Target, a signal peptide containing protein from Streptococcus gallolyticus: MKKLKKWLIFSMSLVVLCLGYFTVRHYIIHNIFDEIYYNQKNSLGTPALERIEGVSNPAGREPTGDQISEVYDLDNLPSGITDIDFSFNFSEEYGNNTQFTIVIKQVLADDSIEVTTSYNYHSKTKTLDRVLWVKDETSGLTSNKEDVINVLEKKGTTYKKFTKKSDNILKSIVLKDWCSVYHSRYSPDDWGDVTVKSRWED

Starting design, an 83-residue minibinder: RRERRRERRLEFLLDFLRELANKDKGTKRRKLEFARDAGFLNDPFDPDELDELYKRAAARGANEEDIRDLINFIITDDRERRR

The site lay mostly on the target's β-strands and adjoining loops. Binder F12, F16, F34 and F40 covered a hydrophobic patch formed by target V131, W133 and L141. Around it, binder R5, R8, D15 and K31 made salt bridges, while helix 4 and R36 of the binder rested against target Y94.

Nothing was measured at the bench: every structure and every effect came from computation.

## Mutant 1: F40D

F40D, in the loop after helix 2, caused a large predicted loss. The phenylalanine had rested on target W133, and with aspartate the binder could not be placed reliably. A charged carboxylate probably suited this hydrophobic patch poorly. The starting design was retained.

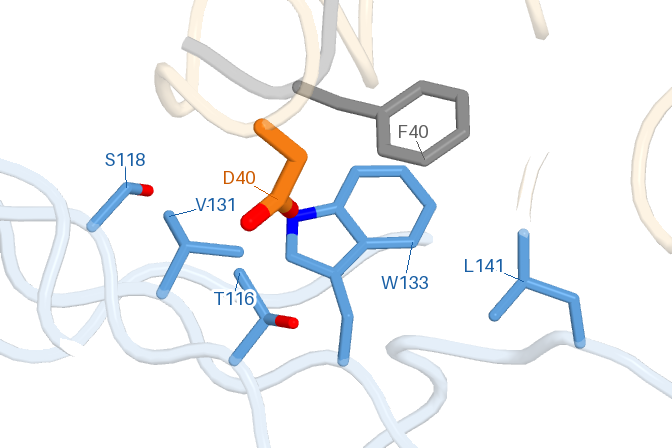
F40D laid onto the earlier pose near target T116, S118 and W133, with the old side chain gray, the new one orange and target residues blue. Here and below, any dashes link polar atoms that lie close in one sampled model; the text counts only contacts that most of the models share.

## Mutant 2: R5H

With R5H in helix 1, predicted affinity increased. Arginine had touched target V71 and paired with target D83; histidine gave up the salt bridge and sat against target P58 and V71. A compact ring may have fitted these nonpolar neighbours better, although the whole binder also shifted. H5 was carried forward.

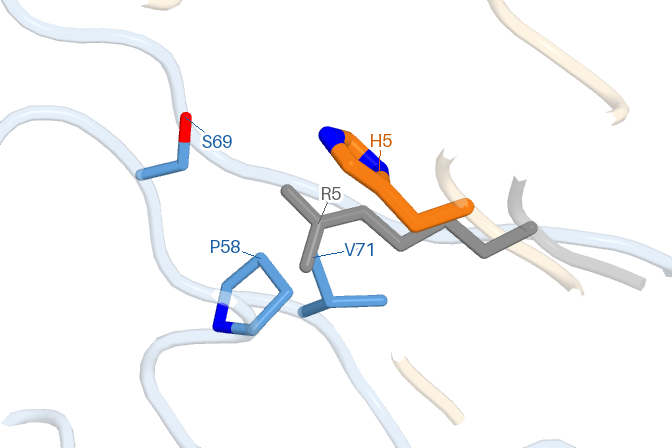
R5H near target P58, S69 and V71, with the old binder laid onto the new pose.

## Mutant 3: R8N

R8N, a turn further along helix 1, gave a better predicted binder. Arginine had contacted target T82 and D83 and paired with target E114, but lay close to the target's positive K105. Asparagine only grazed T82 and K105, so relief of charge repulsion may have outweighed the lost contacts. Binder F16 and A35 also gained contact with target W133. N8 was kept.

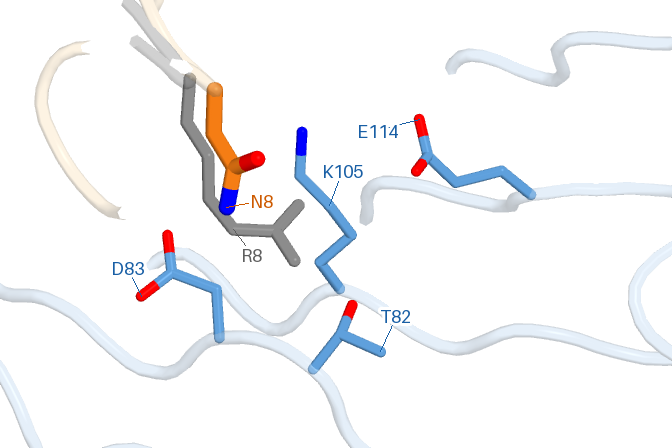
R8N among target T82, D83, K105 and E114.

## Mutant 4: A38S

A38S, in helix 2, left predicted affinity essentially unchanged. Serine kept alanine's contact with target V131 and its backbone hydrogen bond to target S118, but lost the one to target N120. The hydroxyl brought no evident benefit, and A38 stayed.

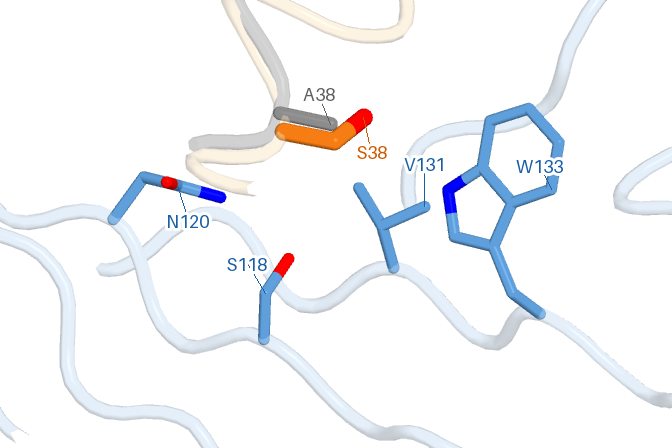
A38S beside target S118, N120, V131 and W133.

## Mutant 5: F40M

The modelled interface improved with the loop substitution F40M. In the best design so far, phenylalanine had lain against target T116, S118 and W133. Methionine kept T116 and W133, and binder A38 now reached W133 too. Taken with F40D, this suggested that the position needed a hydrophobic side chain but not necessarily a ring. M40 was adopted.

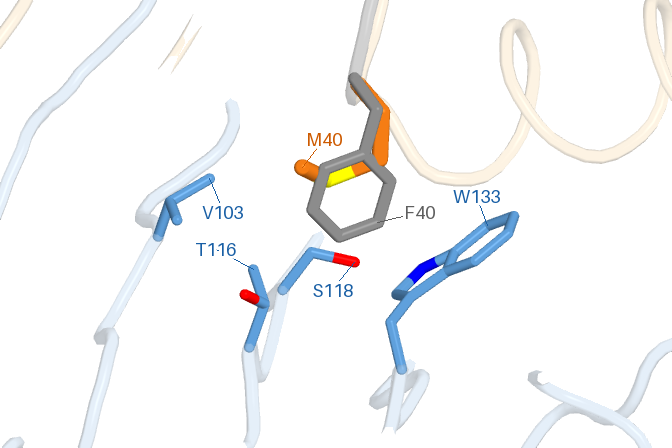
F40M with target V103, T116, S118 and W133.

## Mutant 6: E19S and A35L

E19S in helix 1 and A35L in helix 2 together produced a predicted gain. Glutamate had leaned on target L141, whereas serine made a backbone-to-backbone hydrogen bond with target S139; binder D15 gained a similar bond with target L141. L35 only brushed target W133, against which alanine had packed. A closer backbone fit may have helped, but neither substitution was tested alone. Both were kept.

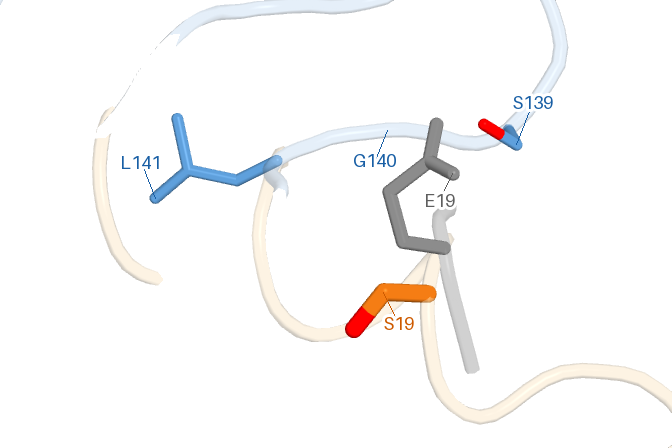
E19S beside target S139, G140 and L141.

## Mutant 7: E80N

E80N, in helix 4, made no appreciable difference to predicted binding. Both side chains rested on target Y94, so this contact apparently did not need a negative charge. The substitution was dropped.

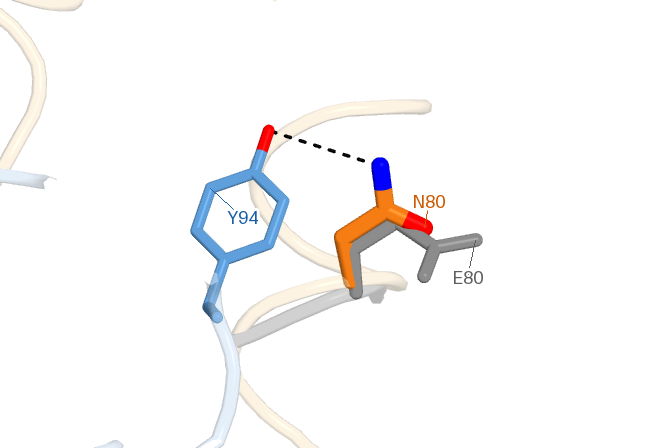
E80N next to target Y94.

## Mutant 8: E49D

Predicted affinity held steady with E49D in helix 3. Neither acid made a persistent contact with the target, which probably explained why shortening the side chain mattered little. E49 remained.

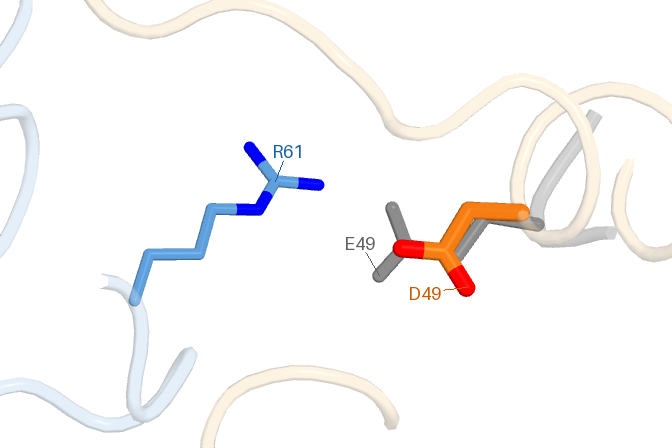
E49D shown with target R61.

## Mutant 9: R36M

R36M, in helix 2, was predicted to impair binding. Arginine had lain against target Y94, while methionine found no lasting partner. Binder D77 also lost its hydrogen bond to that tyrosine, and several other contacts rearranged. Arginine's flat, positive end can stack on an aromatic ring, which may be what methionine failed to replace. R36 was retained.

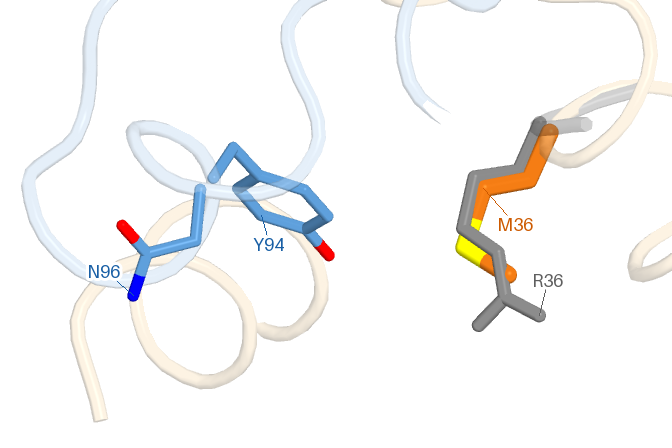
R36M near target Y94 and N96.

## Mutant 10: D15E

The helix 1 substitution D15E gave a predicted binder on a par with the best design so far. Glutamate still touched target K135 and kept the backbone hydrogen bond with target L141, but lost aspartate's salt bridge to K135. That ion pair therefore seemed dispensable. D15 stayed.

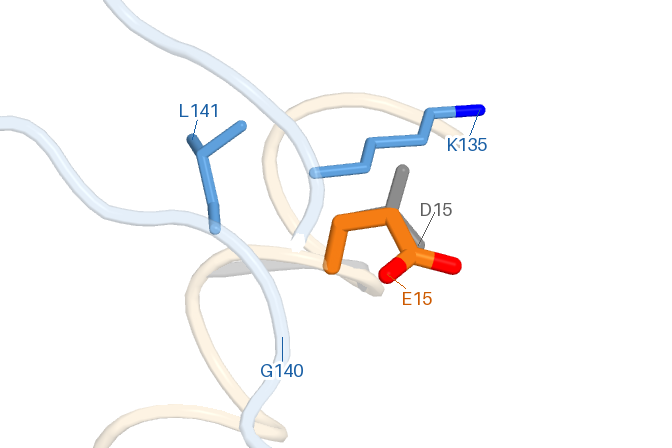
D15E beside target K135, G140 and L141.

## Mutant 11: R2F and F16Y

Combining R2F and F16Y, both in helix 1, brought neither a predicted gain nor a loss. F2 gave up arginine's contact with target P58. Y16 stayed on target W133, reached target L141 and hydrogen-bonded to target E201. The two effects may have cancelled, or both may have been small. Neither substitution was kept.

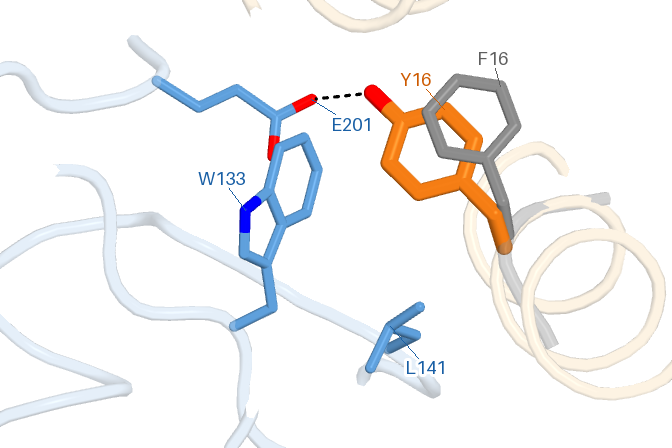
F16Y among target W133, L141 and E201.

## Mutant 12: F12I and D37L

With F12I in helix 1 and D37L in helix 2, the modelled interface deteriorated sharply. F12 had spanned target T116, W133 and L141, but the smaller, branched isoleucine reached only L141. The backbone of D37 had hydrogen-bonded to target T98, whereas leucine merely skimmed target N120. Binder M40 also lost contact with target V103. Thinner hydrophobic packing was a plausible cause, though either substitution could have been responsible. Both were discarded.

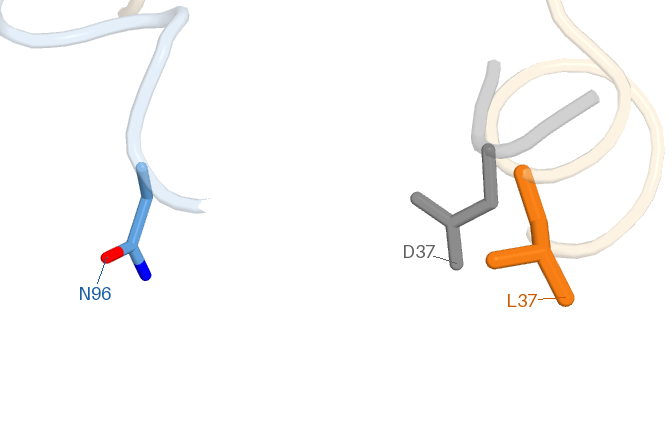
D37L shown with target N96.

## Mutant 13: R9D and D15V

R9D and D15V, both in helix 1, made a far poorer predicted binder. R9 had had no stable target contact, while D15 had engaged target K135 and the backbone of target L141. The mutant had no reliable placement, so its contacts could not explain the result. The charge reversal, the loss of the acid at position 15 or a less stable helix might each have contributed. Neither change was carried forward.

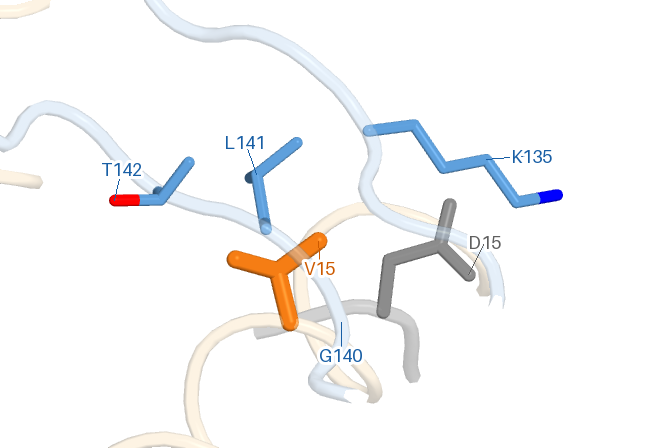
D15V laid onto the earlier pose near target K135, G140, L141 and T142.

## Mutant 14: A38S

A38S recurred in helix 2, now alongside S19, L35 and M40, and predicted affinity was again about level. Alanine had touched target W133; serine added contact with target V131 and backbone hydrogen bonds to target S118 and N120. These extra contacts gave no computed advantage, and A38 remained.

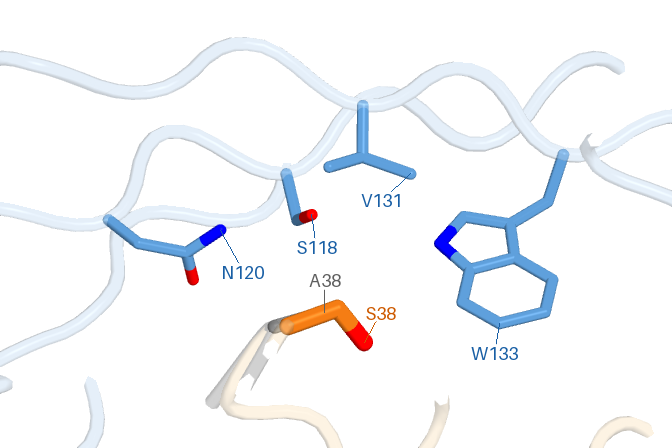
A38S with target S118, N120, V131 and W133.

## Mutant 15: D77L

D77L, in helix 4, was predicted to leave binding much as it was. Aspartate had touched and hydrogen-bonded to target Y94, while leucine made no consistent contact. That bond apparently contributed little, so its loss alone probably did not account for the R36M result. D77 was retained.

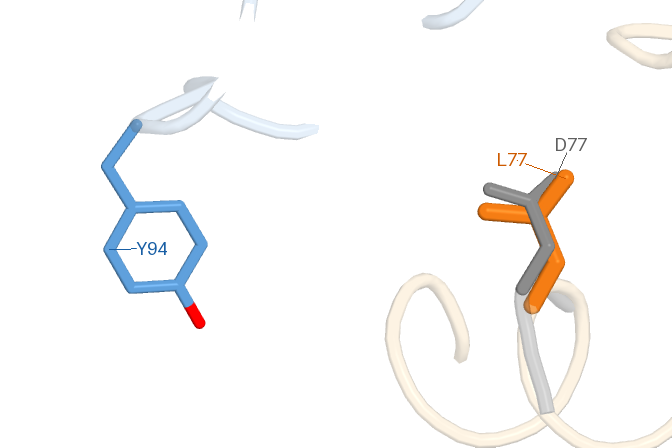
D77L near target Y94.

## Mutant 16: R2M

R2M, at the start of helix 1, was neutral for predicted affinity. Methionine preserved arginine's contact with target P58 and added target A59, suggesting that this edge position did not depend on charge. The substitution was not adopted.

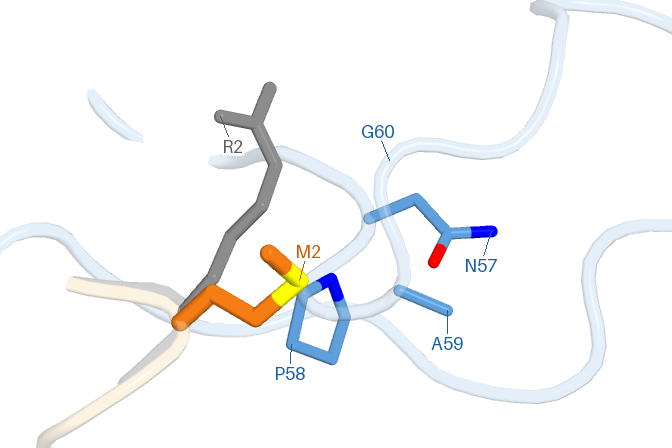
R2M beside target N57, P58, A59 and G60.

## Final design

The best design overall was mutant 6, carrying R5H, R8N, E19S, A35L and F40M. It was a far better predicted binder than the starting design, and its interface was modelled with confidence.

Final sequence: RRERHRENRLEFLLDFLRSLANKDKGTKRRKLEFLRDAGMLNDPFDPDELDELYKRAAARGANEEDIRDLINFIITDDRERRR

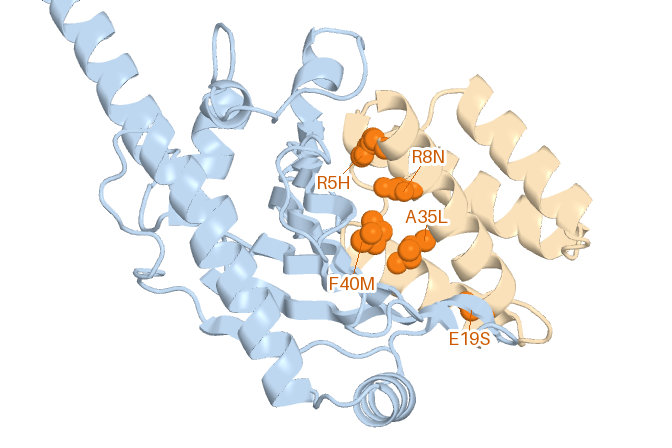
The final complex, with the target pale blue, the binder pale orange and side chains that differ from the start as orange spheres.

## What the predictions favored

The predictions favored hydrophobic cover over target W133 and its neighbours, supplied by binder F12, F16, F34, A38 and M40. Position 40 did best with flexible, nonpolar methionine, and position 38 accepted either alanine or serine. An aromatic ring at position 12 looked worth preserving, although it was changed only in a pair; the case for F34 rested on contacts alone.

At the rim, the predictions preferred histidine at binder position 5 against target P58 and V71, neutral asparagine at position 8 near target K105, and arginine at position 36 on target Y94. Binder S19 and L35 were favored as a pair, and position 15 accepted either acid. Binder positions 2, 49, 77 and 80 tolerated the substitutions tried.

For predicted binding, the changes to avoid were aspartate at position 40, methionine in place of R36, and the combinations F12I with D37L and R9D with D15V.